User: The target is a transmembrane protein from Rhodothermus.

Target sequence: MKTMKYRLLWCFLLLLPGNATGAESGLIQTIPVERTRIYRTKATFLYHFAQFSLWPDKAFEGAETPLRLCLLGKNPFGEALEQLKGKTVHNRPLEIRHLPAGASAQGCHIVFIGAMPTQMLQAALAQLRHQPVLTIGEGEDFLRQGGIVRLVEEGNRVHFEINVTAARRAGLQLSARLLRLARIYEEKR

Starting binder: MKFTADELLMVIFEDGVYNDSLIEDVFDNVDEDGYVPLSDLIIEYYKELLGVEDDQEVIDYLKEEIQ

Advisor: All structures and binding effects discussed here are computed, not measured.

User: What happens on changing the binder's isoleucine 23 to methionine?

Advisor: Ile23, in helix 2, rests against target Phe52. The predicted effect is negative, so the starting design remains the parent. The variant has no reliable pose to explain why.

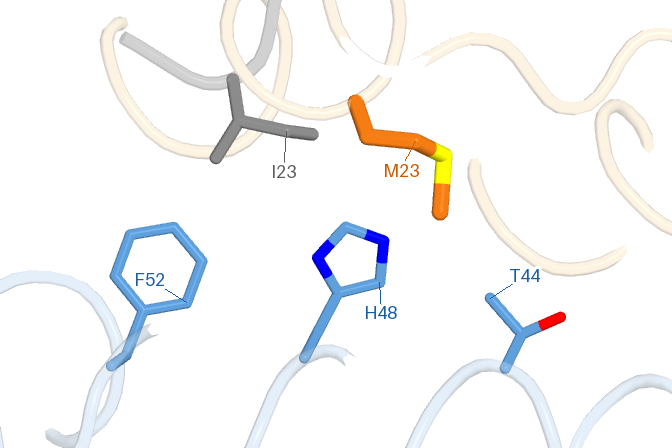
Isoleucine 23 to methionine, with the old side chain gray, the new one orange, and target Thr44, His48 and Phe52 blue. Here and below, any dashes link polar atoms that lie close in one sampled model; the discussion ignores those that don't recur across predictions.

User: And aspartate 28 to lysine?

Advisor: Asp28, also in helix 2, forms a salt bridge with target Arg177. The modelled interaction gets much stronger, and this becomes the parent. Lys28 lies against target Phe52 and hydrogen-bonds to Arg177 through its backbone. Binder Phe27 gains target Phe45 and His48, while binder Ile23 reaches target Thr44. Giving up the salt bridge may let the helix settle onto the aromatic surface.

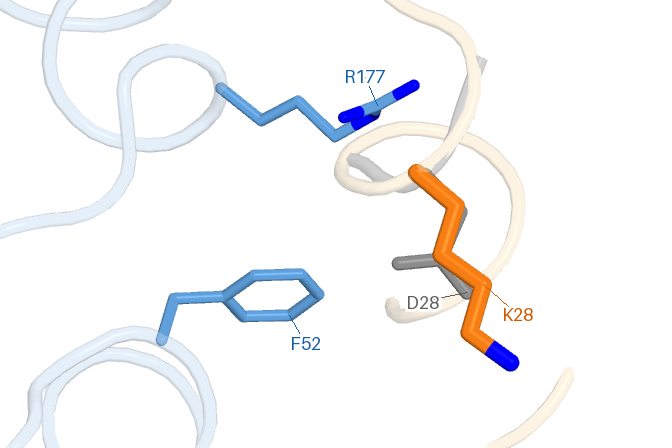
Aspartate 28 to lysine, beside target Phe52 and Arg177.

User: What about alanine 5 to leucine with valine 11 to tyrosine?

Advisor: In helix 1, Ala5 touches target Leu181 and Val11 grazes target Arg157. Together the changes have a strongly negative predicted effect. No dependable pose emerges, and neither larger side chain can be blamed individually.

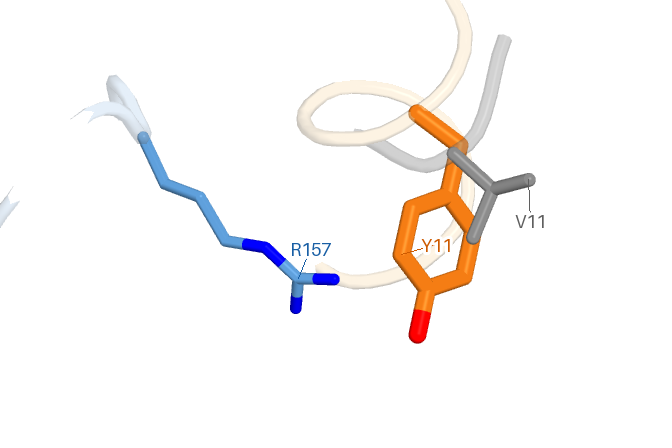
Valine 11 to tyrosine, near target Arg157.

User: Glycine 16 to proline, together with glutamate 57 to aspartate?

Advisor: Neither loop residue Gly16 nor Glu57 in helix 4 touches the target consistently. The modelled interaction gets far weaker, with no trustworthy pose. Proline could distort the loop, but this trial does not separate the changes.

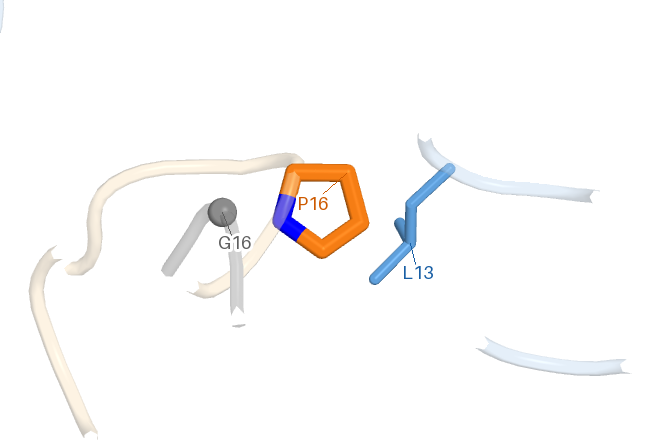
Glycine 16 to proline, with target Leu13.

User: How does aspartate 15 to glutamate fare?

Advisor: Asp15, ending helix 1, only brushes target Trp10. The predicted effect is sharply negative, and the binder's placement becomes uncertain. So faint a contact does not explain the loss.

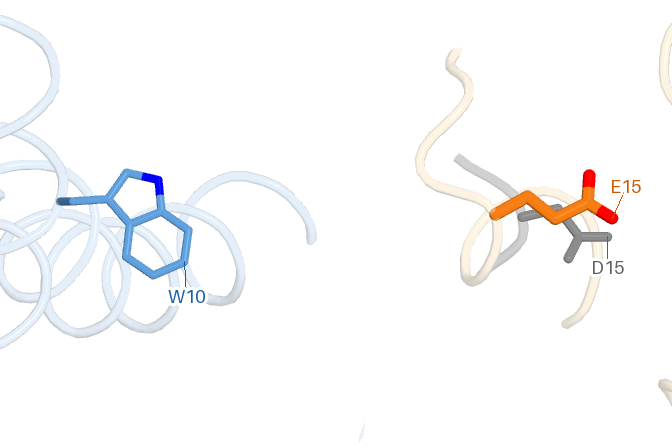
Aspartate 15 to glutamate, near target Trp10.

User: And aspartate 20 to glutamate?

Advisor: From helix 2, Asp20 meets target Tyr47 and pairs with the charge of target Lys87. A much weaker modelled interaction follows, without a clear pose. Since the charge is preserved, the acid's reach may matter.

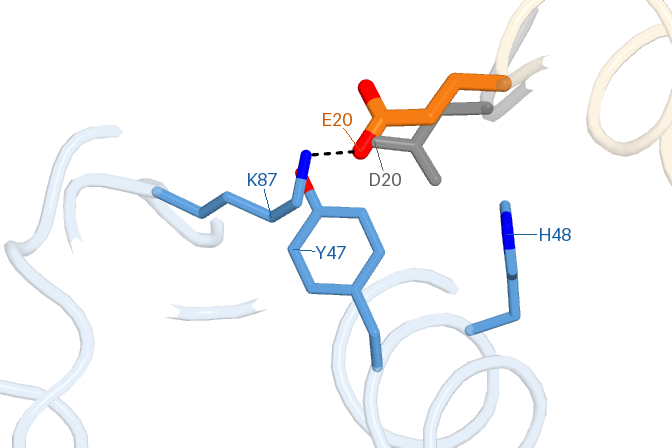
Aspartate 20 to glutamate, among target Tyr47, His48 and Lys87.

User: What does valine 30 to glutamine do?

Advisor: Loop residue Val30 nestles among target Arg177, Arg180 and Leu181, its backbone hydrogen-bonding to Arg180. The change has a large negative predicted effect. New contacts cannot be assigned, but a flexible amide may poorly replace a compact hydrophobic group.

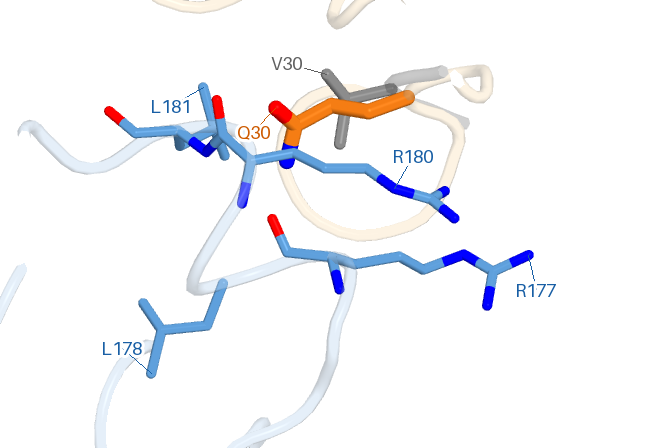
Valine 30 to glutamine, with target Arg177, Arg180 and Leu181.

User: Tyrosine 18 to phenylalanine?

Advisor: Tyr18, in the loop after helix 1, leans on target Arg40. The modelled interaction gets much weaker, and no pose is convincing. The lost hydroxyl has no evident bonding partner on the target in this parent, so the contacts leave the result unexplained.

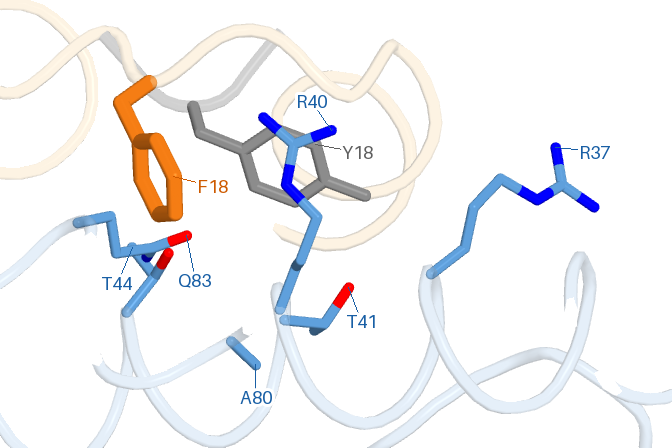
Tyrosine 18 to phenylalanine, near target Arg37, Arg40, Thr41 and Thr44.

User: What about phenylalanine 27 to tryptophan?

Advisor: Phe27, in helix 2, is surrounded by target Phe45, His48, Phe52, Phe160, Leu178 and Leu181. The predicted effect is heavily negative. The pose is unresolved, though the larger ring plausibly overfills this mostly hydrophobic pocket.

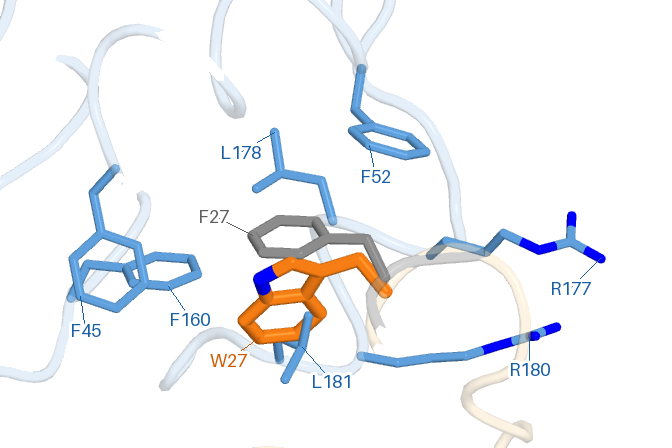
Phenylalanine 27 to tryptophan, among target Phe45, Phe52, Phe160 and Leu181.

User: And glutamate 65 to tryptophan?

Advisor: Glu65, in helix 4, makes a salt bridge with target Lys2. This trial gives a far weaker modelled interaction and no reliable placement. Losing the charge or exposing a large ring might contribute.

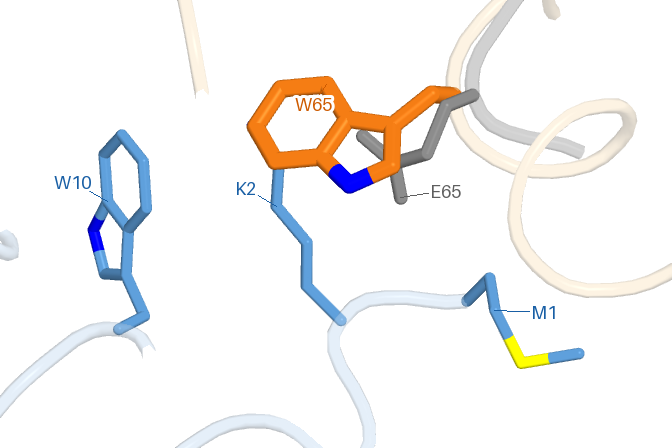
Glutamate 65 to tryptophan, with target Met1, Lys2 and Trp10.

User: Phenylalanine 13 to tyrosine?

Advisor: Phe13, in helix 1, sits against target Thr41, Thr44 and Phe45. The predicted effect is strongly negative, leaving the pose in doubt. Burying a hydroxyl without a good partner is one possible cost.

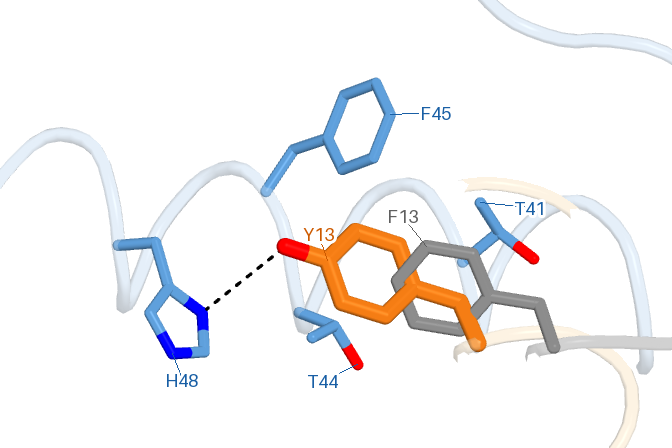
Phenylalanine 13 to tyrosine, beside target Thr41, Thr44, Phe45 and His48.

User: What if methionine 10 to asparagine accompanies tyrosine 18 to phenylalanine?

Advisor: Met10, in helix 1, touches target Phe45, Arg157 and Val158, while binder Tyr18 touches target Arg40. The modelled interaction gets stronger, and both changes enter the parent. Asn10 keeps the Arg157 contact and hydrogen-bonds to the backbone of Val158, in a target strand. Phe18 meets target Arg37, Arg40 and Thr41. Binder Asp6 and Asp20 gain hydrogen bonds to target His159 and His48, respectively.

Phe18 alone is strongly negative in the predictions, so Asn10 appears to make the difference, perhaps by fastening helix 1 to the strand. Whether it would help without Phe18 is untested.

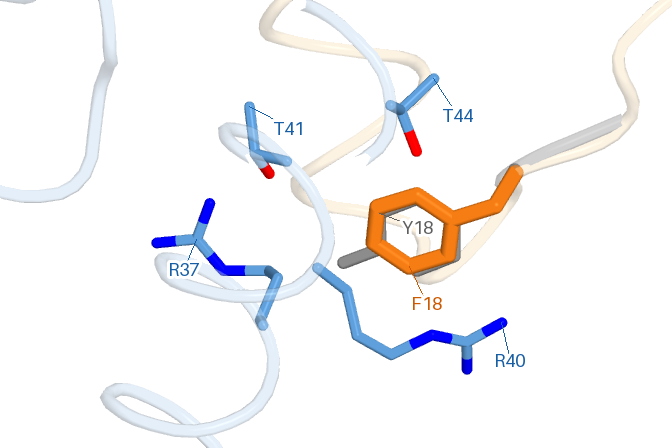
Tyrosine 18 to phenylalanine, with target Arg37, Arg40, Thr41 and Thr44.

User: How about leucine 50 to isoleucine?

Advisor: Leu50, in helix 3, contacts target Tyr6 and hydrogen-bonds to it through the binder backbone. The predicted effect is markedly negative, with no credible pose. Branching close to the backbone may disturb the helix or its packing.

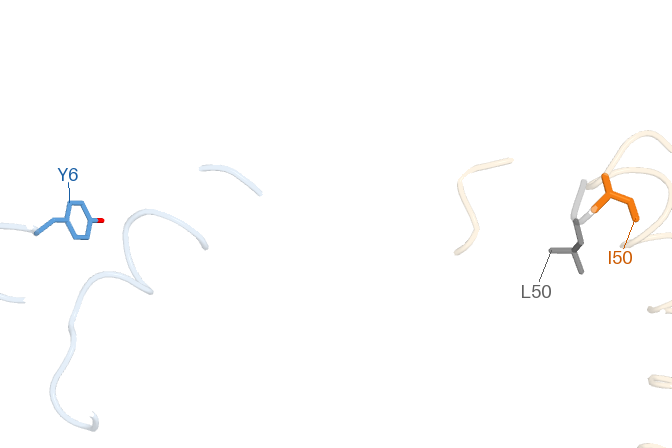
Leucine 50 to isoleucine, beside target Tyr6.

User: Aspartate 6 to isoleucine?

Advisor: Asp6, in helix 1, hydrogen-bonds to target His159. The modelled interaction becomes much stronger, making this the parent. Ile6 presses against target Phe45, His159 and Phe160, an aromatic patch that probably suits a hydrocarbon better than a charge. Binder Glu7 now hydrogen-bonds to target His159, and the backbone of binder Glu65 to target Arg157. Binder Ala5, Phe18 and Ile23 lose contact with target Leu181, Arg37 and Thr44, respectively.

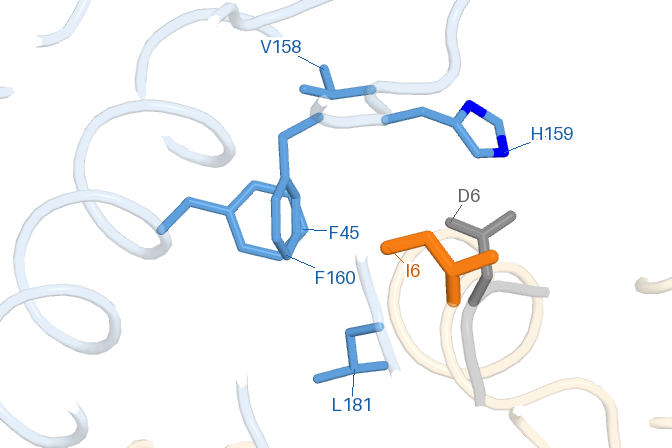
Aspartate 6 to isoleucine, among target Phe45, His159 and Phe160.

User: And asparagine 10 to glutamine?

Advisor: Asn10 touches target Arg157 and bonds to the backbone of target Val158. The predicted effect is negative. Gln10 preserves both contacts, and binder Ile23 regains target Thr44, but binder Ile6 loses target Phe160. The longer amide may nudge helix 1 off the aromatic patch.

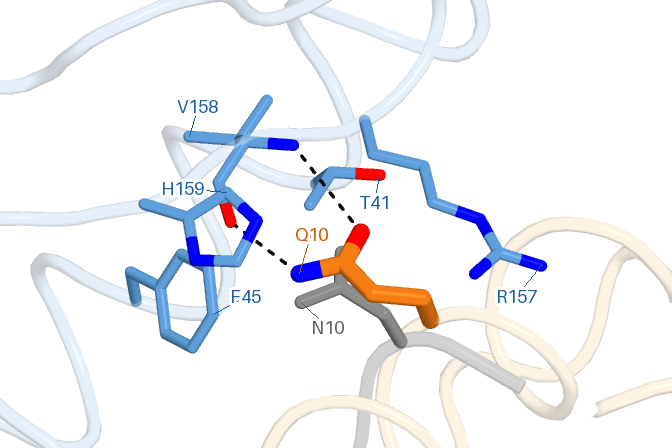
Asparagine 10 to glutamine, near target Arg157, Val158 and His159.

User: What about valine 30 to tyrosine with aspartate 31 to glutamate?

Advisor: Val30 touches target Arg177, Arg180 and Leu181, with backbone hydrogen bonds to both arginines; its loop neighbor Asp31 skims Arg180. The pair makes the modelled interaction far weaker. Tyr30 keeps the packing and adds a bond to the Arg177 backbone but loses the Arg180 bond, while Glu31 has no lasting contact.

Binder Asn10, Phe18 and Phe27 gain contacts with target Val158, Gln83 and Arg177, respectively. However, binder Glu7 loses target Arg157 and His159, and binder Leu9 loses target Leu181. The binder may shift at helix 1's expense, though neither change is isolated.

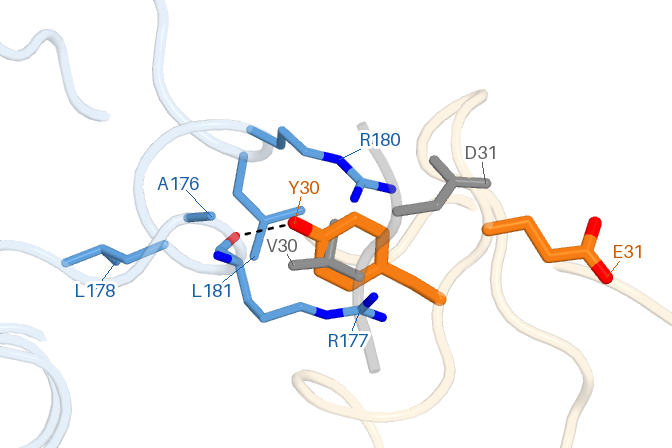
Valine 30 to tyrosine and aspartate 31 to glutamate, with target Arg177, Arg180 and Leu181.

User: Phenylalanine 18 to glutamine?

Advisor: Phe18 rests on target Arg40 and Thr41. The predicted effect is large and negative. Gln18 merely grazes target Gln83. Binder Asn10 gains packing against target Val158, but binder Asp20 loses its contact with target Tyr47 and bond to target His48, and binder Lys28 leaves target Phe52. A ring here may brace the loop and the following helix.

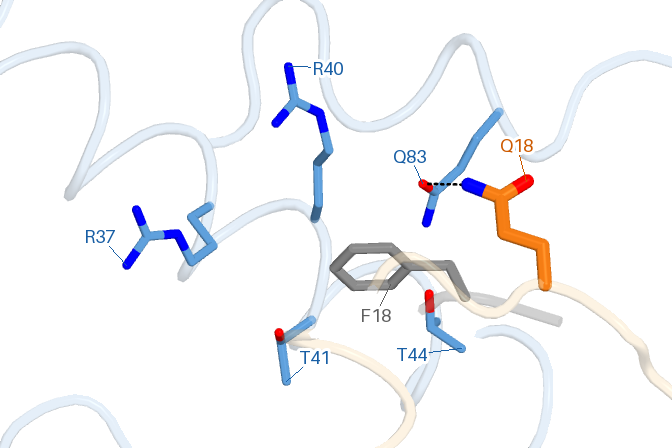
Phenylalanine 18 to glutamine, near target Arg40, Thr41 and Gln83.

User: Which design comes out best overall?

Advisor: The one combining aspartate 6 to isoleucine, methionine 10 to asparagine, tyrosine 18 to phenylalanine and aspartate 28 to lysine. Its modelled interaction is much stronger than the starting binder's, and its interface is confidently predicted.

Final binder: MKFTAIELLNVIFEDGVFNDSLIEDVFKNVDEDGYVPLSDLIIEYYKELLGVEDDQEVIDYLKEEIQ

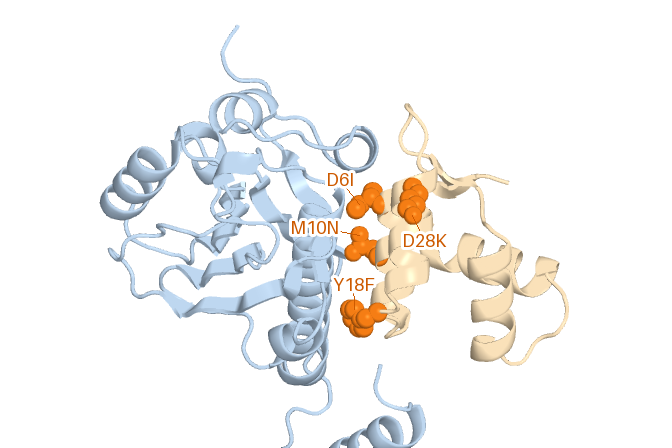
The final complex, with the target pale blue, the binder pale orange and the changed side chains as orange spheres.

User: What does this target want from a binder?

Advisor: The predictions favor hydrophobic side chains around target Phe45, supplied by binder Ile6, Leu9, Phe13 and Phe27, with compact Val30 beside target Leu181. Along the target strand from Arg157 to His159, they favor a short amide at binder position 10, supported by binder Glu7 and Glu14. They also prefer binder Asp20 near target His48 and Lys87, lysine over aspartate at binder position 28, and a ring at 18, with phenylalanine favored only alongside Asn10.

They argue against enlarging binder Phe13 or Phe27, lengthening Asn10 or Asp20, and placing glutamine at 18 or 30. Even conservative changes at binder positions 15, 23 and 50 carry a predicted cost.